# Side-chain changes in a minibinder against 5-hydroxyisourate hydrolase

The surface this binder covers on 5-hydroxyisourate hydrolase, from the fungus Beauveria, is a patch of beta strands bordered by loops. Leucines, a histidine and a proline lie along the strands. Around them are a short turn of threonines and alanine, a tyrosine near the end of the chain, and a group of positively charged side chains.

Target sequence: MATEKDPITCHVLDTTAGRPAANITVRLEGPESKGSTLPAEHLYTAVTDADGRVKRWQLAPGRPTTTSLAETLGAIQGPSQWRLTFDTESYFGADKTFFPEAVVVFRVEEGQHYHVPLLLSPFTFTTYRGS

The binder has 94 residues and meets this surface with five strands and a loop.

Starting binder sequence: VSDEILEEVLRRAFEEAGLDVDFDVKDLHYTDDEDDPNDQLYWAAFYVQSGRGRLKVYVFILVDIDDGIARIIVFVVVSDENGNQSVLRADFTQ

Predicted starting complex, target first:
Amino acid sequence: MATEKDPITCHVLDTTAGRPAANITVRLEGPESKGSTLPAEHLYTAVTDADGRVKRWQLAPGRPTTTSLAETLGAIQGPSQWRLTFDTESYFGADKTFFPEAVVVFRVEEGQHYHVPLLLSPFTFTTYRGS
Amino acid sequence: VSDEILEEVLRRAFEEAGLDVDFDVKDLHYTDDEDDPNDQLYWAAFYVQSGRGRLKVYVFILVDIDDGIARIIVFVVVSDENGNQSVLRADFTQ
């Protein structure tokens, strides 16, 4: 709870406005099972701050676990698969973007920290693994 | 990072993007992560006149400092008057 940052962070940069994208709701869920369509056990949410950053995650209601992201990741042995979902529709407006959501599925290795930037406009987005 | 490093990474990124821009790094907006001062963001938006009309240019500079080494990613985003957009990524280590 009192840590500076969670092990997974992200940045949203608005490439139409030319500035960080504040107030985007982001969901992080995992680990995902290979081939499964069932919801992941853990779901976290956040809202980007004035600088377009998510540094810490909150537990979302409606899933069985009550552990923080750091505790959950610390308990997983080996690599795991996680999903970020950015609520692009609410950010741009429902009829202003091609993307109701932008989704990034990525791998997390034990004991590592990840930064996931998203360059976002209404009709394209770009992501990559940061440092 | 220092203004000298920002000047160098921007010069090289603009060159790679094919932009002839005399940009003053003092015009960058800057935020650091208050919980992690090794996580820095600089950004700006400006216009450049070209033979194909006025271009809107966005620059994002992401800096991650680990063990005294800065890993720097520069995004140069160029939008033309027709809304066509390109993104150049350039990576640097200092």

All structures and binding outcomes here are computational predictions, and none has been measured.

In the starting design, binder Leu41, Trp43, Phe60 and Phe75 cover target His11, Leu13, Arg19, Pro20, Leu119 and Tyr128 between them. Binder Asp33, Asp36 and Asp39 form salt bridges to target Lys5 or Lys55. Each mutant is made from the running best, initially the starting design, and compared with it. A change is carried forward only if predicted affinity rises.

1. With Y58V, predicted affinity is much higher. The tyrosine on binder strand 3 lies along the target turn from Thr15 to Gly18 and hydrogen bonds to the Thr16 backbone. Valine touches only Gly18, but its neighbours step in: binder Lys56 now bonds to the target Thr16 backbone, and binder Phe60 reaches target Thr15. Binder Asp35 also gains a salt bridge to target Lys55. A compact side chain that favors strands may let the sheet settle better against the turn. This mutant becomes the running best.

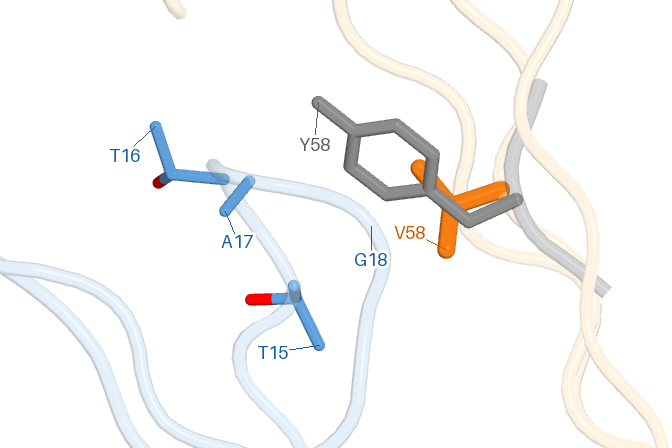
Y58V beside target Thr15, Thr16, Ala17 and Gly18, with the old side chain in gray, the new one in orange and target residues in blue. Each close-up shows one of several predicted models, with close polar atoms joined by dashes; some don't hold up in repeat predictions, and the text doesn't count them.

2. D32P is predicted to be neutral. Aspartate and proline alike only graze target Asp51 and Arg53 from binder strand 1. Proline often disrupts strands because it cannot donate a backbone hydrogen bond, but it seems tolerated here, as does the loss of contact between binder Leu62 and target His11. Asp32 stays.

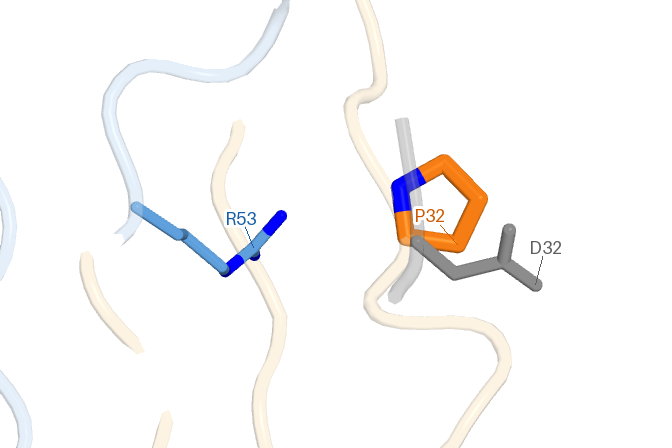
D32P shown with target Arg53.

3. R89K leaves predicted affinity about the same. On binder strand 5, lysine rests against target Tyr128 just as arginine does, and binder Asp35 picks up a contact with target Thr3. Both side chains are long and positively charged, which suits the face of an aromatic ring and may make them interchangeable here. The running best keeps arginine.

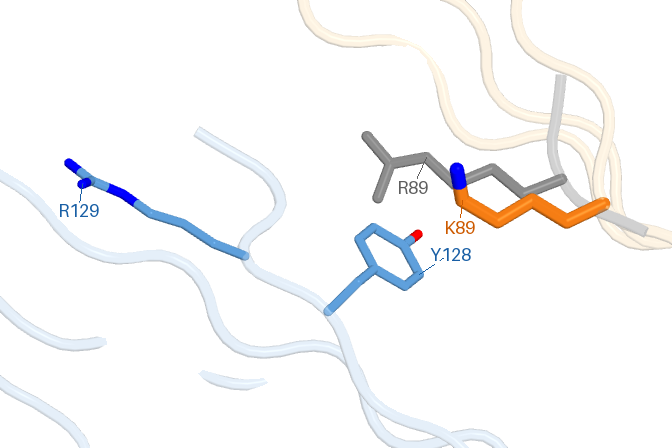
R89K with target Tyr128 and Arg129.

4. I73V is predicted to be beneficial. The side chain on binder strand 4 loses a methyl group but still meets target Tyr128. Elsewhere, binder Asp33, Asp35 and Asp64 gain contacts with target Arg53, Thr3 and Ser131, respectively, while binder Leu41 and Leu62 let go of target Pro20 and His11, and binder Gln85 loses its hydrogen bond to target Thr15. The binder may be seated a little differently, but no single contact explains the gain. I73V joins Y58V in the running best.

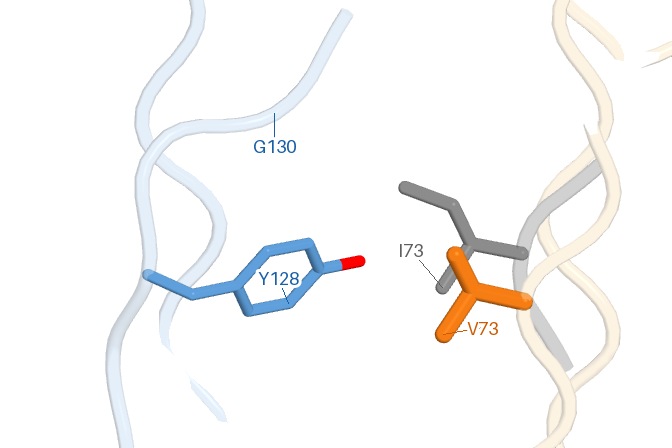
I73V with target Tyr128 and Gly130.

5. Predicted affinity is lower with L62V. Leucine on binder strand 3 sits against target Leu13, whereas valine contacts target His11 instead. Binder Leu41 regains target Pro20, but the binder's acidic loop loses contacts, including the salt bridge from its Asp33 to target Lys5. Valine is probably too short to maintain the hydrophobic pairing of the leucines, and the change is dropped.

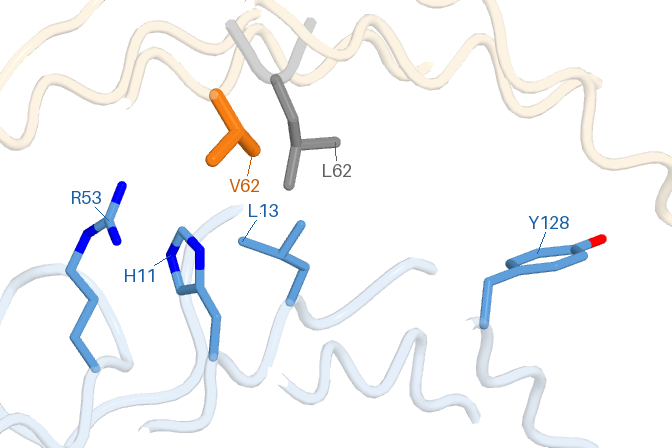
L62V among target His11, Leu13, Arg53 and Tyr128.

6. D39W is predicted to be deleterious. Aspartate on binder strand 2 forms salt bridges with target Lys5 and Arg53, along with a backbone hydrogen bond to Arg53. Tryptophan trades these for packing against target Lys5, Thr9 and His115. The large ring apparently cannot make up for the loss of a negative charge beside this basic patch, so Asp39 remains.

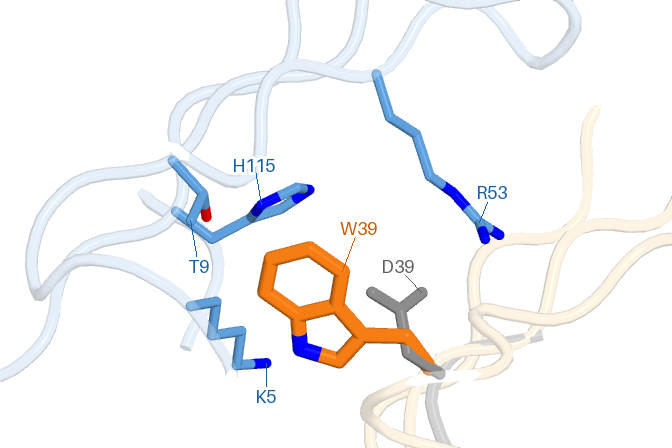
D39W with target Lys5, Thr9, Arg53 and His115.

7. D39A also lowers predicted affinity. Alanine gives up the same salt bridges and hydrogen bond and hardly reaches target Arg53, while the other contacts hold steady. Since a small replacement and a large one both fall short, the likely cause is the missing carboxylate more than the bulk of tryptophan. The running best is unchanged.

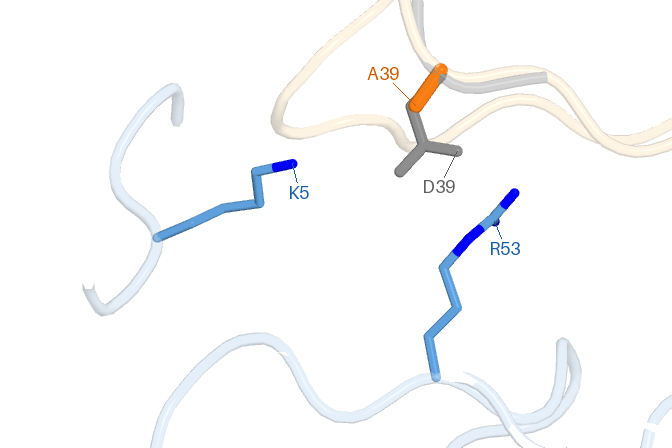
D39A with target Lys5 and Arg53.

8. For D36T, predicted affinity is lower. This aspartate in the binder's loop pairs with target Lys5, and the uncharged threonine leans on target Lys55 instead. Binder Asp33 also loses its bridge to target Lys5 and its contact with Arg53, and binder Asp35 parts from target Thr3. The loop seems to work as a unit, with one aspartate helping to position the others. Asp36 is retained.

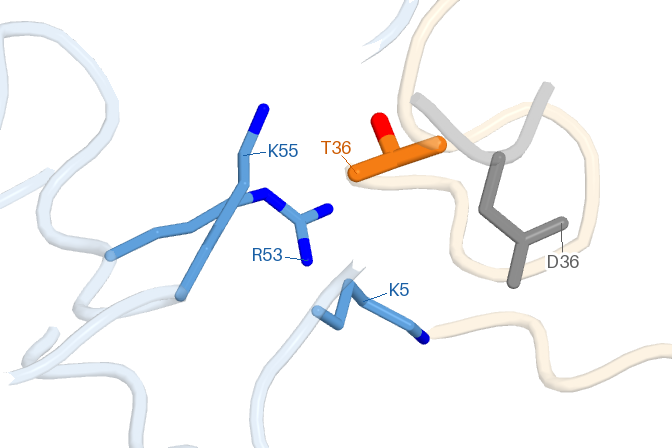
D36T with target Lys5, Arg53 and Lys55.

9. V87L gives higher predicted affinity. Val87, on binder strand 5, touches target Leu119 in the starting design but has no consistent partner in the running best. Leucine extends one carbon farther and restores that contact, with no other contacts gained or lost. Closing a small hydrophobic gap is the simplest explanation. The running best is now Y58V+I73V+V87L.

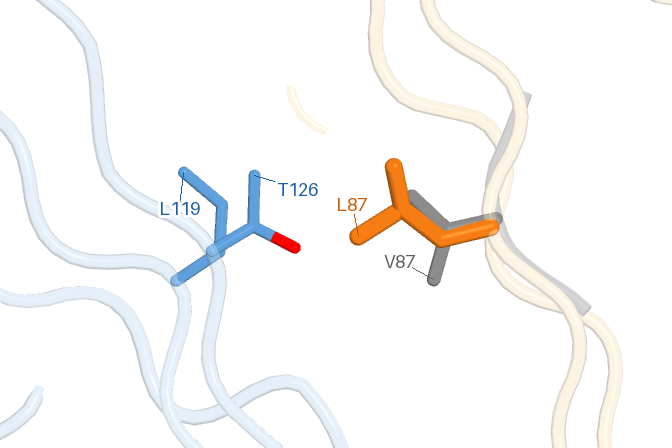
V87L with target Leu119 and Thr126.

10. R89F is predicted to be deleterious. Phenylalanine still lies against target Tyr128, and polar contacts even appear elsewhere, from binder Asp39 to target Lys5, binder Asp64 to target Ser131, and binder Arg71 to the target Arg129 backbone. Given that lysine is tolerated, the position probably favors a flexible, positively charged side chain over a second aromatic ring. The change is set aside.

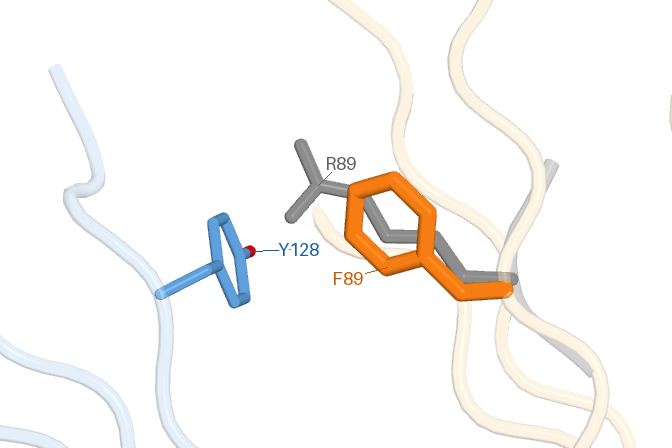
R89F beside target Tyr128.

11. With D64R, predicted affinity is essentially unchanged. Either side chain contacts target Ser131 from binder strand 3, and arginine also brings its positive charge close to target Lys5. That might be expected to repel, yet no net penalty appears, perhaps because water screens the charges. The running best keeps Asp64.

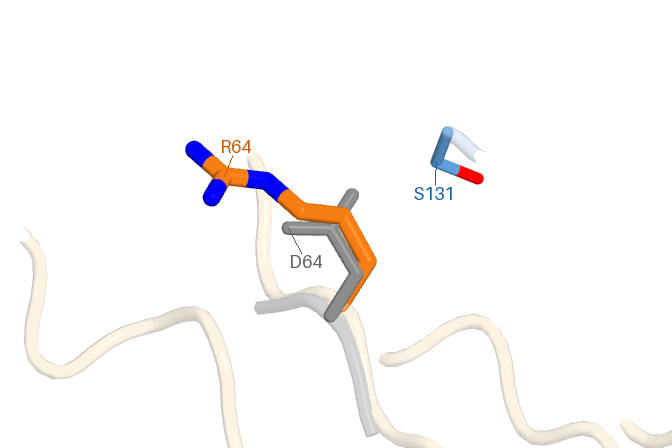
D64R beside target Ser131.

12. A45H is predicted to be neutral. Alanine on binder strand 2 only brushes target Ala17 and Gly18, and the larger histidine does no more, which suggests its ring points into open space. A salt bridge from binder Asp39 to target Lys5 appears without evident benefit. Ala45 stays.

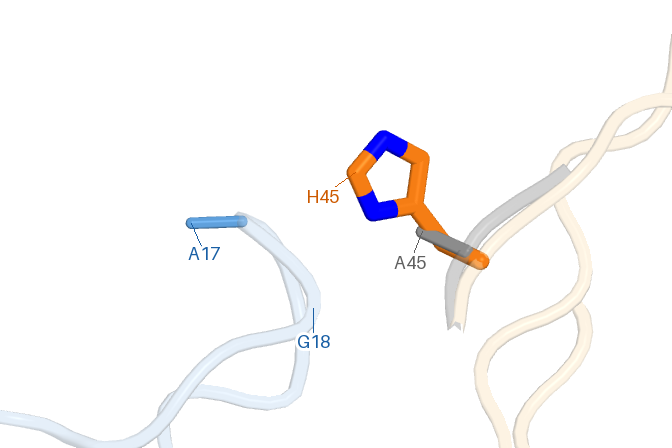
A45H with target Ala17 and Gly18.

13. Predicted affinity is much lower with R89L. Leucine keeps the contact with target Tyr128, and binder Asp91 adds a hydrogen bond to that tyrosine. However, binder Asp35 loses its salt bridge to target Lys55, binder Asp64 its contact with target Ser131, and binder Gln85 its hydrogen bond to target Ser121. Both uncharged replacements at position 89 trail arginine, which again points to a role for the charge. The wider losses may explain why leucine costs more, and it is not kept.

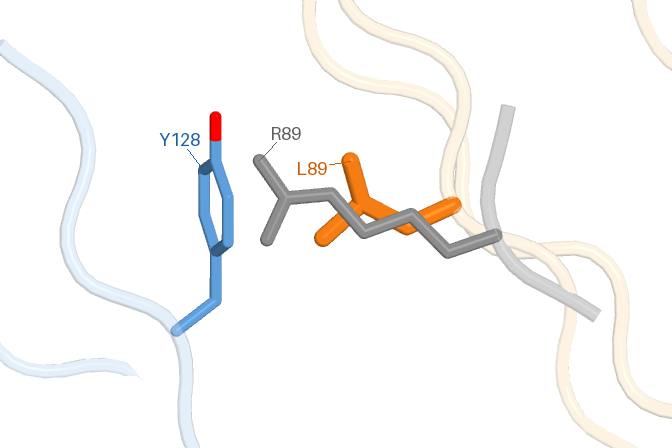
R89L beside target Tyr128.

14. K56I is predicted to be deleterious. Lysine on binder strand 3 makes the hydrogen bond to the target Thr16 backbone that appeared with Y58V. Isoleucine has no side-chain donor and finds no lasting contact with the target. Losing this hold on the turn is the likely cost, even though binder Asp39 gains a bridge to target Lys5. Lys56 remains.

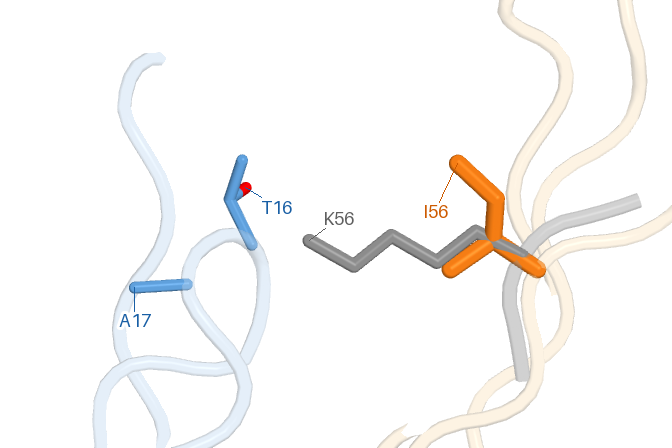
K56I with target Thr16 and Ala17.

15. L62V, this time in a binder carrying V87L, again lowers predicted affinity. Valine scarcely reaches target Leu13, where leucine makes steady contact, and binder Asp39 loses its backbone hydrogen bond to target Arg53. The side effects differ from those in mutant 5, so the weakened contact with target Leu13, common to both, is the more plausible cause. Leu62 stays.

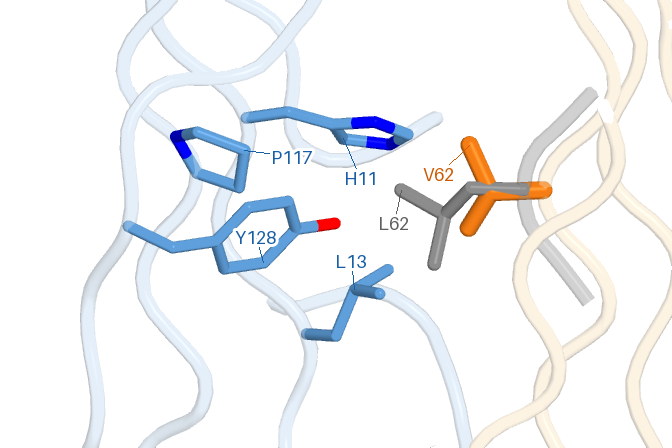
L62V among target His11, Leu13, Pro117 and Tyr128.

16. A45V makes no appreciable difference to predicted affinity. Valine turns alanine's glancing approach into a steady contact with target Gly18, and the other contacts stay as they are. Glycine has no side chain, so there may be little surface to bury by touching it. The change is not carried forward.

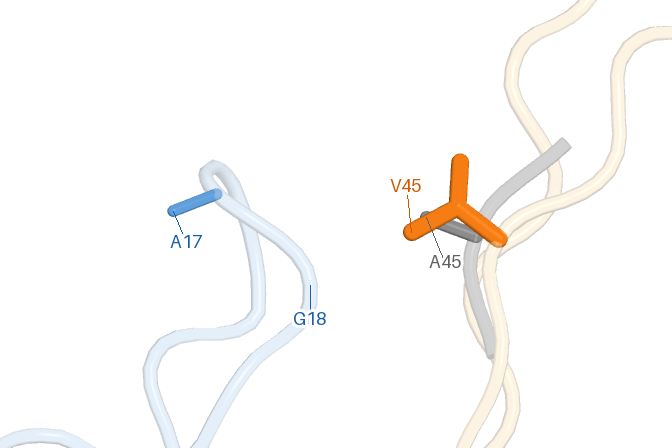
A45V with target Ala17 and Gly18.

17. A45F is likewise predicted to be neutral. The ring rests on target Gly18, binder Lys56 gains a hydrogen bond to the target Ala17 backbone, and binder Asp33 slips off target Arg53. With alanine, histidine, valine and phenylalanine all performing alike, position 45 looks like a roomy edge of the interface. It remains alanine.

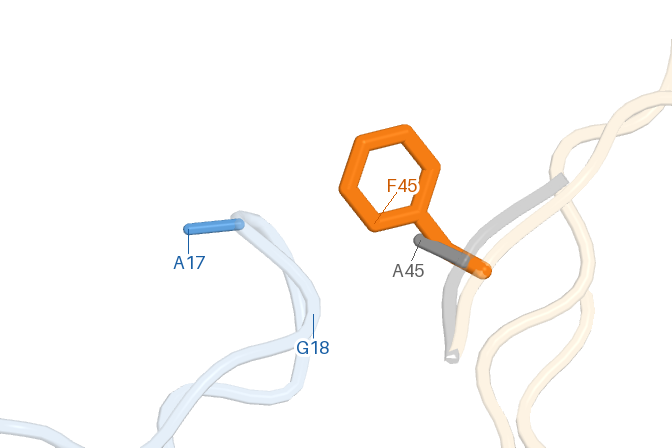
A45F with target Ala17 and Gly18.

18. With V58R, predicted affinity is lower. Arginine hydrogen bonds to the backbone of target Thr15 and Thr16 and lies across Ala17 and Gly18, where valine touches only Gly18. Meanwhile, binder Phe60 loses target Asp14, and binder Gln85 loses its bond to target Ser121. Like the original tyrosine, a large side chain here seems to make its own contacts at the expense of the surrounding fit. Val58 is kept.

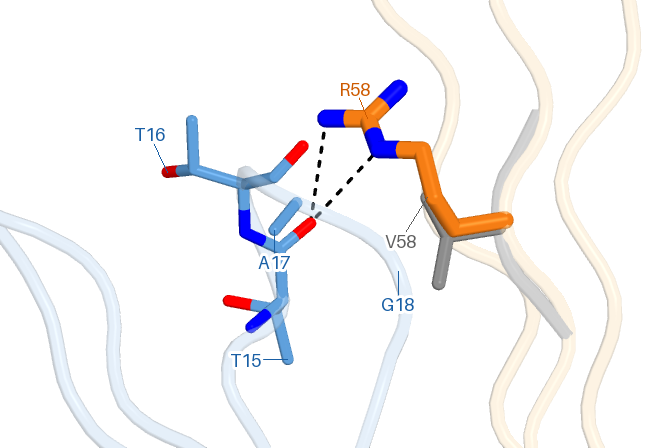
V58R beside target Thr15, Thr16, Ala17 and Gly18.

19. L41E is predicted to be strongly deleterious. Leucine on binder strand 2 nestles against target His11 and Leu13. Glutamate leaves Leu13, hydrogen bonds to target His11 and His115, and forms a salt bridge with target Arg53. Binder Asp33 and Asp39 each lose an interaction with that arginine, and binder Asp35 loses its bridge to target Lys55. The new polar contacts probably cannot repay the cost of partly burying a charge, removing hydrophobic packing and disturbing the acidic loop. Leu41 stays.

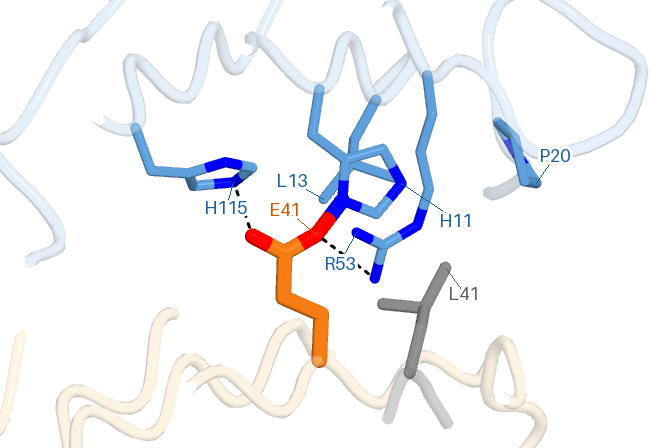
L41E among target His11, Leu13, Pro20, Arg53 and His115.

The best design overall is Y58V+I73V+V87L. Its predicted affinity is much higher than that of the starting design, and its interface is modelled with confidence.

Final binder sequence: VSDEILEEVLRRAFEEAGLDVDFDVKDLHYTDDEDDPNDQLYWAAFYVQSGRGRLKVVVFILVDIDDGIARIVVFVVVSDENGNQSLLRADFTQ

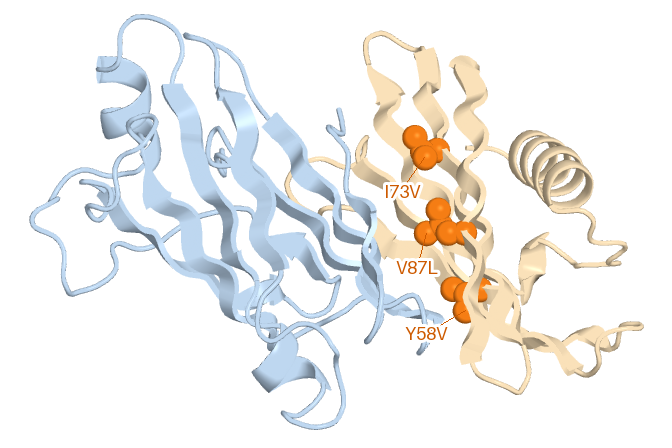
The whole final complex, with the target in pale blue, the binder in pale orange, and the side chains changed by Y58V+I73V+V87L as orange spheres.

Against this target, the predictions favor a hydrophobic centre with side chains of matching length. Binder Leu41, Phe60 and Leu62 cover target Leu13, while binder Phe60, Phe75 and Leu87 cover target Leu119. Leucine does better than valine at binder positions 62 and 87, and far better than glutamate at 41. Binder Trp43 extends this patch over target Arg19 and Pro20, though its role and those of the phenylalanines rest on modelled contacts alone, since none was varied.

At the target turn from Thr15 to Gly18, the favored arrangement is a compact valine at binder position 58, with Lys56 supplying the hydrogen bond to the target backbone. Beside target Tyr128, the predictions prefer valine to isoleucine at binder position 73, and arginine or lysine at 89. Opposite target Lys5, Arg53 and Lys55, they favor negative charge, particularly binder Asp36 and Asp39. Binder positions 32, 45 and 64 tolerate the changes tried without gaining from them.

The predictions argue against large side chains at binder position 58, hydrophobic replacements at 56 or 89, removing the aspartates at 36 or 39, and putting an acid in the hydrophobic centre. Several such changes add contacts while lowering predicted affinity, so a side chain is best judged by what happens to the whole interface around it.